# Swapping side chains on a minibinder for an archaeal tetraphosphatase

The target was bis(5'-nucleosyl)-tetraphosphatase [asymmetrical] from a Thermoproteota archaeon.

Target sequence: MIEERSAGAIIFKIENKKPYYLLLKGKYKSEYWEFPKGLIEKDEEPKQTALREIKEETGLEDIEIIDGYNEKVTYFYKKGSEVVHKEVILLLAKAKNENVKISYEHANYKWADFEEARKLLRENLRRALEKAHEFILERFLTQRNLLDFSAPSGI

Starting minibinder: QEEEEEEELVVELDLDEIKNAKAKEEFLEIVAVMMMEWPDDVSSPDAQRELQAKLRELFEKFVAENNQ

Here is the predicted structure of the unmutated complex.
Amino acid sequence: MIEERSAGAIIFKIENKKPYYLLLKGKYKSEYWEFPKGLIEKDEEPKQTALREIKEETGLEDIEIIDGYNEKVTYFYKKGSEVVHKEVILLLAKAKNENVKISYEHANYKWADFEEARKLLRENLRRALEKAHEFILERFLTQRNLLDFSAPSGI
Amino acid sequence: QEEEEEEELVVELDLDEIKNAKAKEEFLEIVAVMMMEWPDDVSSPDAQRELQAKLRELFEKFVAENNQ
């Protein structure tokens, strides 16, 4: 059994107090979407891999890695006559720029809200998204954080 | 020509849910055998979903039995 290690990121933006997630779709028959990711190269840390692969796959360079989120997803796939055990380390990244230029390797991209993204992702990625969504709501969109902007009538 | 990574018969399992190292190795062998013995000539989207569902069910039972 072959071992593979990849790193990538759940990339989000916030519009009108709502998070949207960048999903990529491969060119082949999978009905599922995924996050930007790629193989960890020798002597790379996962953060370095994630930033490199985000740029290569989406053209986005103005990305802020958000501390406090780190998820590992694992799966198996068949590659010719071999079974691969794959680990993907997913970080959380905030996009400042929405101008995606997908690589040749992908057929499409979209910015999806939480409910749409949940439907398009396989279970492991969906679970990682759900944790990221809760993290984003709590850190960036909690009622306490919104009240720090002083409600018009109450302050 | 840059080719997309072709991932066939994807089975989504988080083996870190199996805390016992020996049990983890035993389950890895099951996964390898089932995936390699899965019929290639019936590799439709429905067959892939069936393989994934079957292995996931076995995995969840295995986790429940080996983490108690």
């Amino acid at each position: 059994m072959i071992e593979e290690r990849s790193a990538g990121a759940i990339i989000f933006k916030i519009e009108n107090k709502k998070p949207y997630y960048l999903l990529l779709k491969g060119k082949y028959k999978s009905e599922y979407w995924e996050f930007p990711k790629g193989l960890i190269e020798k002597d790379e840390e996962p953060k370095q891999t994630a930033l490199r692969e985000i740029k290569e796959e989406t053209g986005l360079e103005d990305i802020e890695i958000i501390d406090g989120y780190n998820e590992k997803v694992t799966y198996f796939y068949k590659k010719g006559s071999e079974v691969v055990h794959k680990e993907v380390i997913l970080l959380l990244a905030k996009a400042k720029n929405e101008n995606v230029k997908i690589s040749y390797e992908h057929a499409n991209y979209k910015w999806a809200d939480f409910e749409e993204a949940r439907k398009l992702l396989r279970e492991n990625l969906r679970r990682a998204l759900e944790k990221a969504h809760e993290f984003i709501l709590e850190r960036f969109l909690t009622q306490r954080n919104l009240l720090d902007f002083s409600a018009p009538s109450g302050i | 020509q840059e080719e997309e990574e072709e991932e066939e018969l994807v089975v989504e399992l988080d083996l870190d849910e199996i805390k016992n190292a020996k049990a983890k190795e035993e389950f890895l062998e099951i996964v390898a055998v089932m995936m390699m013995e899965w019929p290639d000539d019936v590799s439709s989207p429905d067959a892939q979903r069936e393989l994934q569902a079957k292995l996931r069910e076995l995995f969840e039972k295995f986790v429940a039995e080996n983490n108690q």

All structures and binding outcomes here were computed predictions, with no measured affinities behind them.

## 1. Leu9Ile

Leu9Ile in the binder was predicted to weaken binding to the target. In the binder's long N-terminal loop, Leu9 had rested against Lys78 on a target strand. Isoleucine only grazed target Phe76, Tyr77 and Lys78, and the binder shifted, losing the salt bridge from its Arg56 to target Glu123. Branching next to the backbone may have fitted less well than leucine's longer reach. The starting sequence remained the working design.

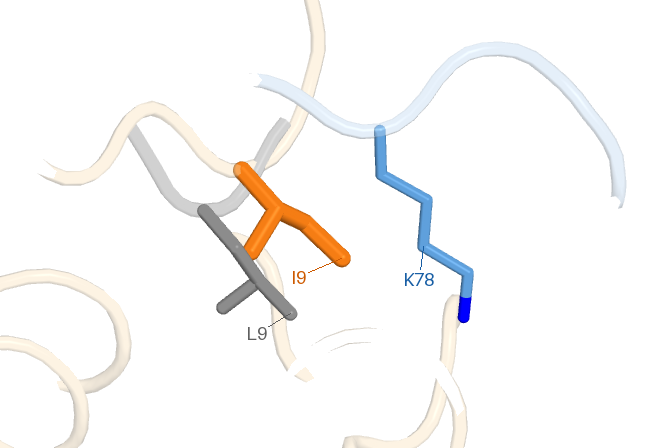
Leu9Ile beside target Lys78, with the old side chain gray, the new one orange and target residues blue. These views use one predicted model apiece and draw its polar contacts as dashes; the text counts only contacts that most of the models share.

## 2. Val11Trp

The thing to know about Val11Trp was that it greatly weakened the predicted interaction. Val11, in the same binder loop, had made a backbone-to-backbone hydrogen bond with target Phe76. With tryptophan, the binder could not be placed reliably, so no new contacts could be read. A bulky ring plausibly crowded a spot where the two backbones needed to meet. Valine stayed.

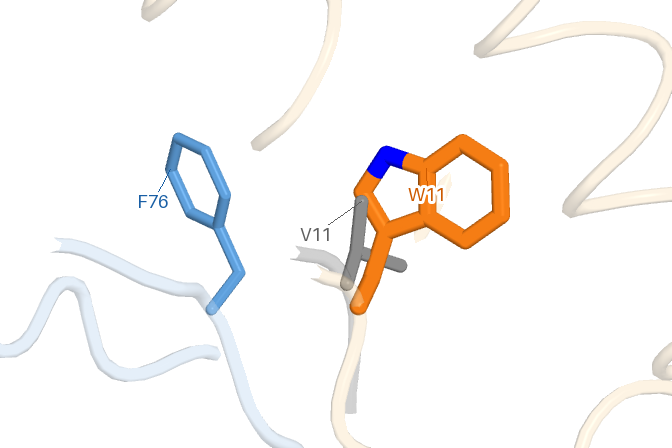
Val11Trp with target Phe76.

## 3. Leu28Lys

Versus the working design, Leu28Lys was predicted to bind better. Leu28, on the binder's first helix, had packed on target Phe76. Lysine instead lay against target Met1 and His85 and formed a salt bridge with target Glu3, while binder Ala32 settled onto target Val83. Lysine probably suited the site because its hydrocarbon stem could pack while its charged tip reached an acid. This mutant became the working design.

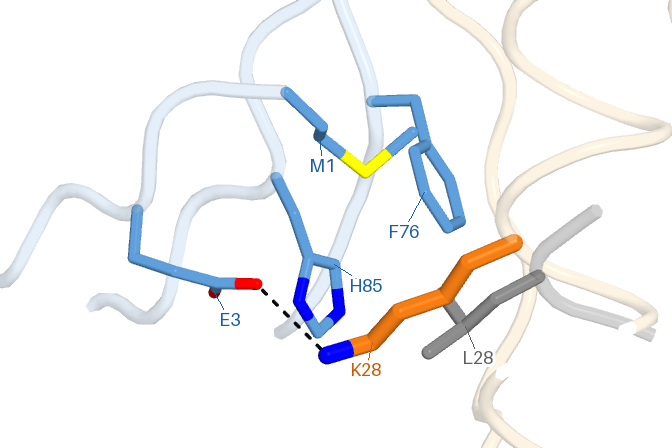
Leu28Lys among target Met1, Glu3, Phe76 and His85.

## 4. Gln1Asn

Next to the working design, the Gln1Asn mutant was predicted to bind about equally well. Neither amide made a lasting target contact from the binder's N-terminus, so shortening the side chain apparently had little to disturb. The swap was not kept.

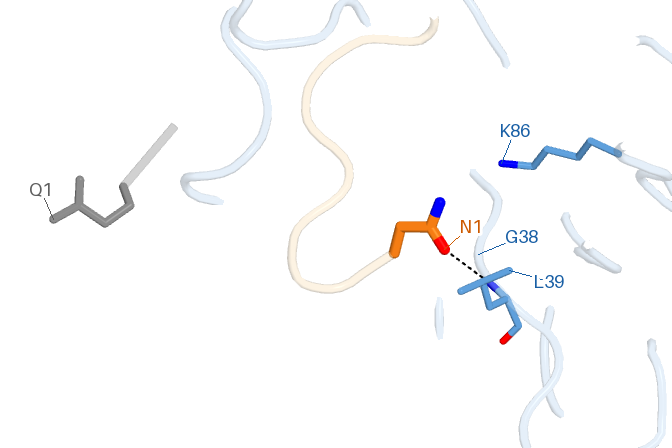
Gln1Asn with target Gly38, Leu39 and Lys86, the old binder overlaid on the new pose.

## 5. Val31Ile/Gln48Glu

Val31Ile/Gln48Glu in the binder strengthened predicted binding. On the first helix, isoleucine packed on target Phe76 as valine had. On the second, Gln48 had lacked a stable partner, whereas glutamate formed a salt bridge with target Arg122. Binder Ala32 lost touch with target Val83. Either the fuller hydrophobic side chain or the new charge pair could have helped, and both swaps entered the working design.

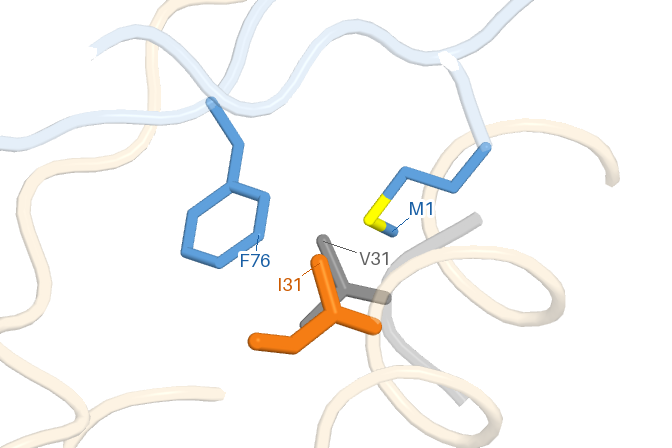
Val31Ile with target Met1 and Phe76.

## 6. Glu12Asn/Glu48Asp

The thing to know about Glu12Asn/Glu48Asp was that it weakened the modelled interaction. Binder Glu12 had packed on target Arg122 and Asn124 and hydrogen-bonded to Asn124, despite lying near the like-charged target Glu123. Asparagine kept packing and a hydrogen bond with Asn124 but left Arg122. Binder Asp48 also failed to bridge to that arginine in this pose. The combined retreat from Arg122 was a plausible cause, and the pair was dropped.

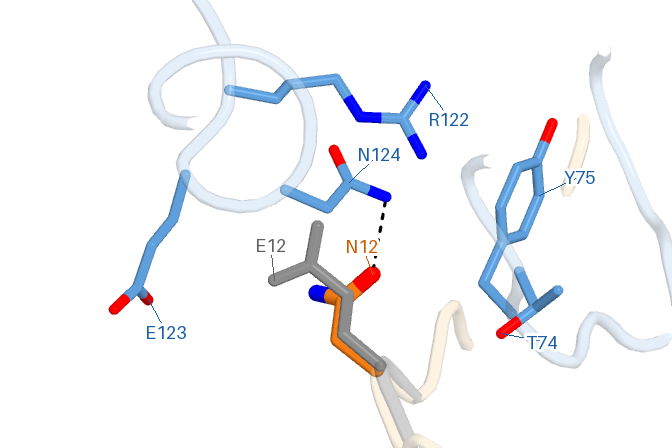
Glu12Asn with target Thr74, Tyr75, Arg122, Glu123 and Asn124.

## 7. Val10Ile

Versus the working design, Val10Ile was expected to bind about equally well. Both side chains packed from the binder's loop onto target Tyr75 and Arg122, and binder Met35 added contact with target Lys78. The site seemed to accept an extra carbon without rewarding it, and Val10 remained.

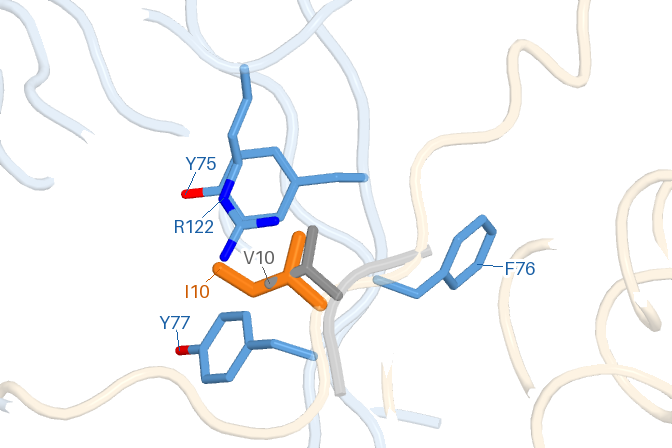
Val10Ile with target Tyr75, Phe76, Tyr77 and Arg122.

## 8. Gln1Tyr/Glu4His/Glu7Val/Val11Phe

Next to the working design, the Gln1Tyr/Glu4His/Glu7Val/Val11Phe mutant was predicted to bind far worse. Binder Glu7 had packed on target Tyr75 and Tyr77, hydrogen-bonded to Tyr75 and formed a salt bridge with target Lys86. Valine gave all this up and merely brushed target Lys78. Binder Tyr1 and His4 found no lasting partners, while Phe11 kept the backbone bond to target Phe76. The losses at position 7 and another aromatic ring at 11 were both suspects. None of the swaps was kept.

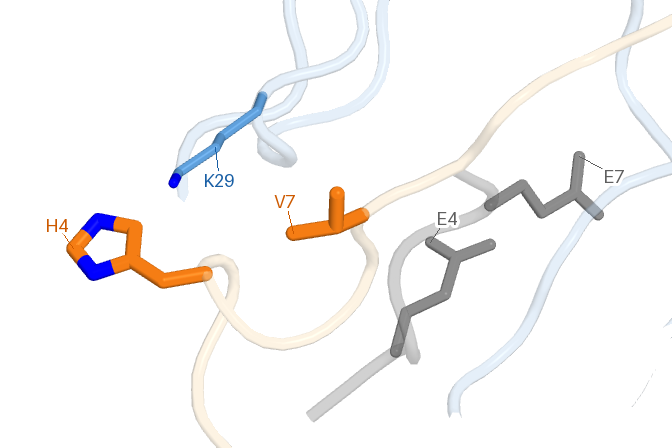
Glu4His and Glu7Val with target Lys29, the old binder overlaid on the new pose.

## 9. Glu8Asp

Glu8Asp in the binder left predicted binding essentially as it was. This loop residue held target Lys78 through a hydrogen bond between backbones, which aspartate preserved. Side-chain length probably mattered little to such a contact. The working design retained Glu8.

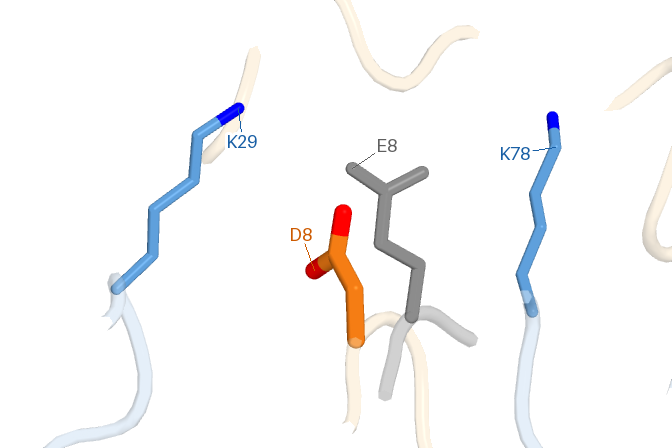
Glu8Asp with target Lys29 and Lys78.

## 10. Glu7Val

The thing to know about Glu7Val on its own was that it weakened the computed interaction. Valine still packed on target Tyr77 but lost glutamate's contacts with target Tyr75 and Lys86. A new salt bridge from binder Glu6 to target Lys29 apparently did not compensate. Valine, short and nonpolar, could not reproduce the polar bonds and seemed to offer too little in exchange. This swap may therefore have accounted for part of mutant 8's decline, and it was discarded.

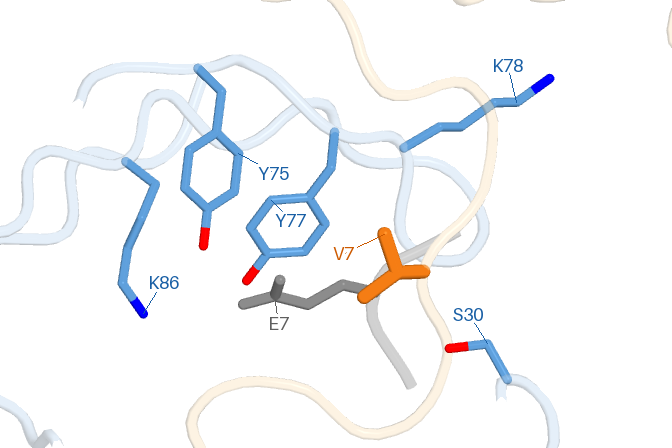
Glu7Val with target Ser30, Tyr75, Tyr77, Lys78 and Lys86.

## 11. Val10Leu/Asp16Gly

Versus the working design, Val10Leu/Asp16Gly was predicted to bind worse. Binder Leu10 kept the packing on target Tyr75 and Arg122 and added a backbone hydrogen bond to Arg122. Further along the loop, glycine removed the salt bridge from binder Asp16 to target Lys72. That loss, or glycine's flexibility, may have outweighed gains such as a bridge from binder Glu12 to target Arg122, though leucine could not be cleared. Neither swap was adopted.

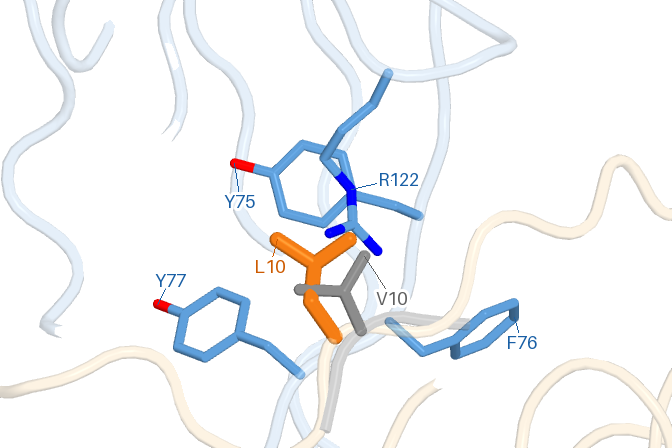
Val10Leu with target Tyr75, Phe76, Tyr77 and Arg122.

## 12. Leu15Val/Met36Leu/Trp38Val/Ser44Thr

Next to the working design, the Leu15Val/Met36Leu/Trp38Val/Ser44Thr mutant was predicted to bind better. Binder Val15 still packed on target Phe76, and Leu36 on the first helix covered target Lys78, Ser81, Glu82 and Val83 as methionine had. Binder Val38 made a backbone hydrogen bond to target Lys78, where tryptophan had made no stable contact. Position 44 stayed unengaged.

Elsewhere, binder Glu6 hydrogen-bonded to the backbone of target Lys29 and Ser30, and binder Glu8 formed a salt bridge with Lys29. More compact side chains may have let the binder seat better, but no single swap could be credited. All four joined the working design.

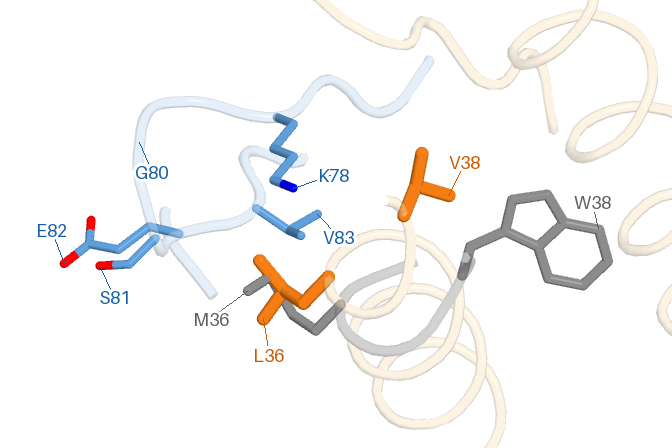
Met36Leu and Trp38Val with target Lys78, Gly80, Ser81, Glu82 and Val83.

## 13. Glu4Asn/Glu7Met/Leu9Phe/Val15Ser

Glu4Asn/Glu7Met/Leu9Phe/Val15Ser in the binder sharply weakened predicted binding. In the binder's loop, Asn4 lost a faint contact with target Tyr28. Met7 packed on target Tyr28 and Tyr75 but lacked glutamate's polar bonds, and Phe9 only skimmed the strand around target Lys78. Ser15 traded packing on target Phe76 for a hydrogen bond to target His85. Binder Glu3 gained salt bridges to target Lys37 and Lys86, yet these apparently could not offset the looser hold on the strand. The mutant was set aside.

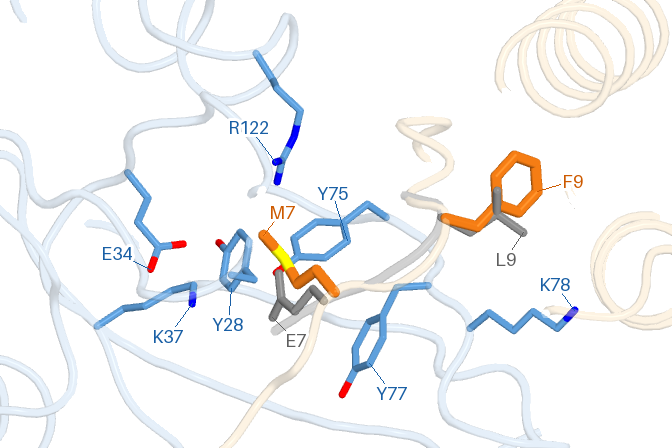
Glu7Met and Leu9Phe with target Tyr28, Glu34, Lys37, Tyr75, Tyr77, Lys78 and Arg122.

## 14. Glu7Pro/Leu13Ile

The thing to know about Glu7Pro/Leu13Ile was that it left the predicted interaction about the same. Proline left target Tyr75, Tyr77 and Lys86, escaped the like-charged target Glu34 and packed on target Tyr28 and Lys29. Binder Ile13 lost leucine's backbone hydrogen bond to target Thr74, and the backbone pairing with target Lys78 moved from binder Glu8 to Leu9. The contacts did not readily explain why so much loss cost so little, but Glu7 was evidently not indispensable. The working design was unchanged.

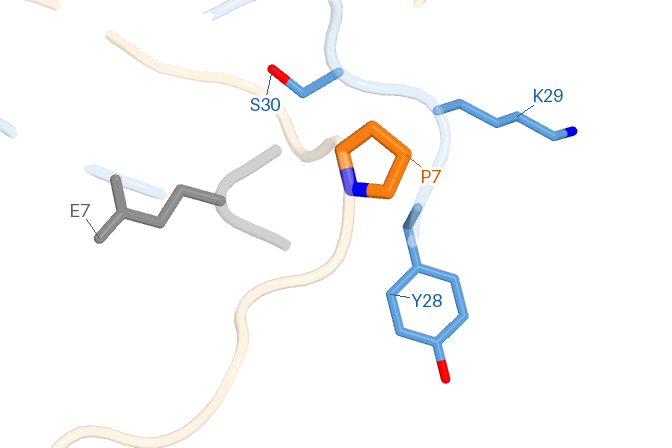
Glu7Pro with target Tyr28, Lys29 and Ser30, the old binder overlaid on the new pose.

## 15. Glu6Gly/Ala32Glu

Versus the working design, Glu6Gly/Ala32Glu was predicted to bind about equally well. Glycine gave up the contacts of binder Glu6 with the target loop from Tyr28 to Ser30. On the binder's first helix, Glu32 kept alanine's contact with target Val83 and also reached target Met1, packing on it and hydrogen-bonding to its backbone. Gain and loss may have cancelled, or both may have been minor. Neither swap was carried forward.

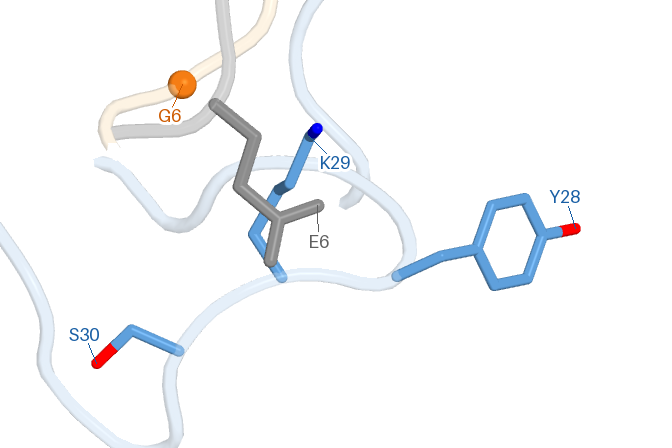
Glu6Gly with target Tyr28, Lys29 and Ser30.

## 16. Glu2Trp

Next to the working design, the Glu2Trp mutant was expected to bind about equally well. Binder Glu2 had sat near the like-charged target Glu53, whereas tryptophan packed on target Glu105. Binder Glu7, however, moved close to target Glu4. One repulsion may simply have replaced another, or the chain's tip may have mattered little. Glu2 stayed.

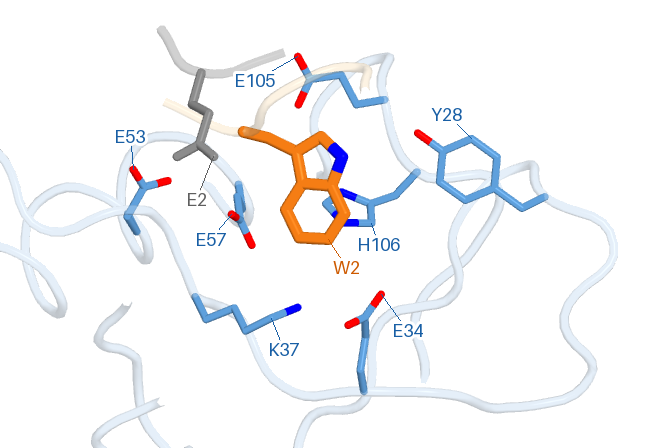
Glu2Trp with target Tyr28, Glu34, Lys37, Glu53, Glu57, Glu105 and His106.

## 17. Glu3Asn/Glu7Met/Lys28Tyr/Val38Tyr

Glu3Asn/Glu7Met/Lys28Tyr/Val38Tyr in the binder greatly weakened modelled binding. Binder Asn3 lost a marginal contact with target Glu105, and Met7 retained only packing on target Tyr77. Binder Tyr28 packed on target Met1, Phe76 and His85 and hydrogen-bonded to His85, but could not replace lysine's salt bridge to target Glu3. Binder Tyr38 kept the backbone bond to target Lys78. Losing the charge pairs at positions 7 and 28 together was a plausible cause, and the swaps were not retained.

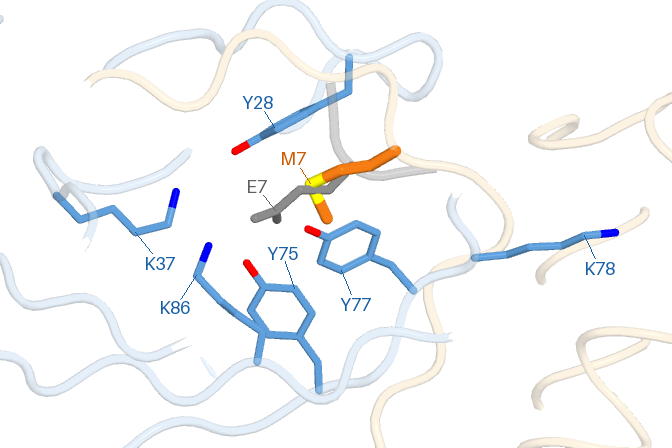
Glu7Met with target Tyr28, Lys37, Tyr75, Tyr77, Lys78 and Lys86.

## 18. Glu12Arg/Leu13Met/Pro45Lys/Glu48Gln

The thing to know about Glu12Arg/Leu13Met/Pro45Lys/Glu48Gln was that it weakened the predicted interaction. Binder Arg12 lost glutamate's contacts with target Asn124 and brought a positive charge near target Arg122, while binder Gln48 lost the salt bridge to that arginine. Binder Met13 dropped the backbone bond to target Thr74, Lys45 lost proline's slight touch on target Glu31, and the pose shifted. Replacing attraction with repulsion at Arg122 probably contributed. The working design stood.

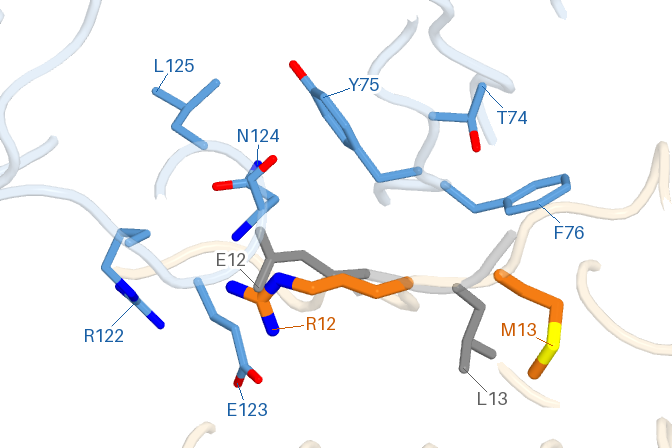
Glu12Arg and Leu13Met with target Thr74, Tyr75, Phe76, Arg122, Glu123, Asn124 and Leu125.

## 19. Glu7Tyr/Asp16Glu/Leu36Val/Glu48Asp

Versus the working design, Glu7Tyr/Asp16Glu/Leu36Val/Glu48Asp was predicted to bind worse. Binder Tyr7 abandoned target Tyr75, Tyr77 and Lys86 for target Lys29. Binder Glu16 lost the bridge to target Lys72 despite keeping its charge, and the shorter Val36 only grazed the patch leucine had covered. Binder Asp48 did reach target Arg122 this time, so aspartate was not inherently too short. The other losses seemed likelier causes, and the mutant was dropped.

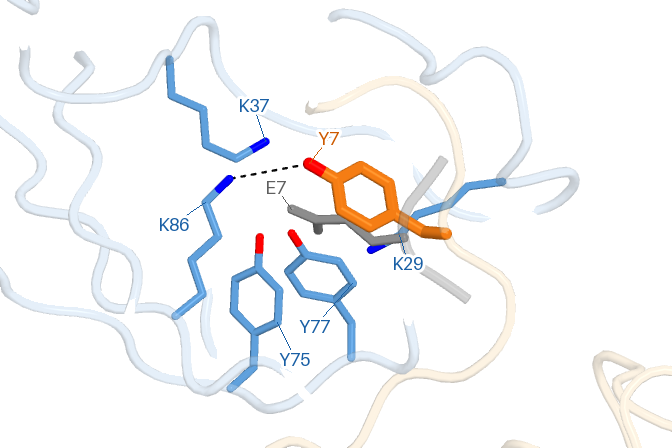
Glu7Tyr with target Lys29, Lys37, Tyr75, Tyr77 and Lys86.

## What the predictions favored

The best design was mutant 12, which carried Leu15Val/Leu28Lys/Val31Ile/Met36Leu/Trp38Val/Ser44Thr/Gln48Glu. It was predicted to bind far better than the starting sequence, with a confidently modelled interface.

Final minibinder: QEEEEEEELVVELDVDEIKNAKAKEEFKEIIAVMMLEVPDDVSTPDAERELQAKLRELFEKFVAENNQ

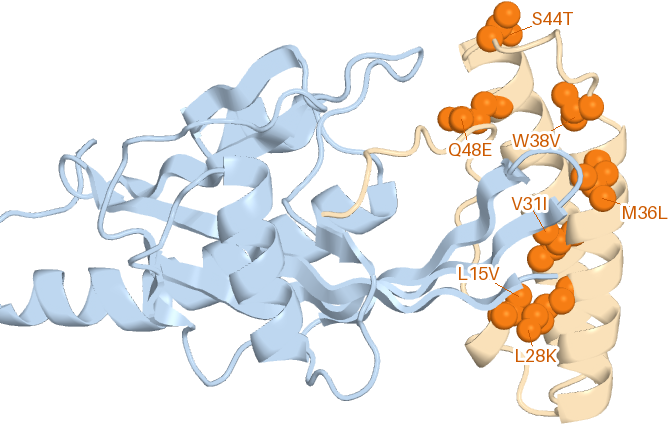
The final complex, with the target pale blue, the binder pale orange and side chains that differ from the start as orange spheres.

The predictions favored a binder loop laid along the target strand from Thr74 to Lys78, held by backbone hydrogen bonds from binder positions 8, 11 and 13. Leucine suited position 9, valine or isoleucine 10, and valine 11. Aliphatic side chains at binder positions 15 and 31 covered target Phe76, while binder Met35 and Leu36 extended the packing toward target Val83.

Around this core, the predictions favored complementary charges. The clearest case was binder Lys28 facing target Glu3. Binder Glu7 paired with target Lys86, although proline was tolerated in one combination. Binder Asp16 with target Lys72 and binder Glu48 with target Arg122 also looked useful, but were never tested alone. Single swaps at binder positions 1, 2 and 8 made little difference.

The predictions argued against tryptophan at binder position 11, isoleucine at 9 and valine at 7. Less certainly, because the swaps came in groups, they also disfavored phenylalanine at 9 or 11, a polar residue at 15, a shorter side chain at 36 and a positive charge facing target Arg122.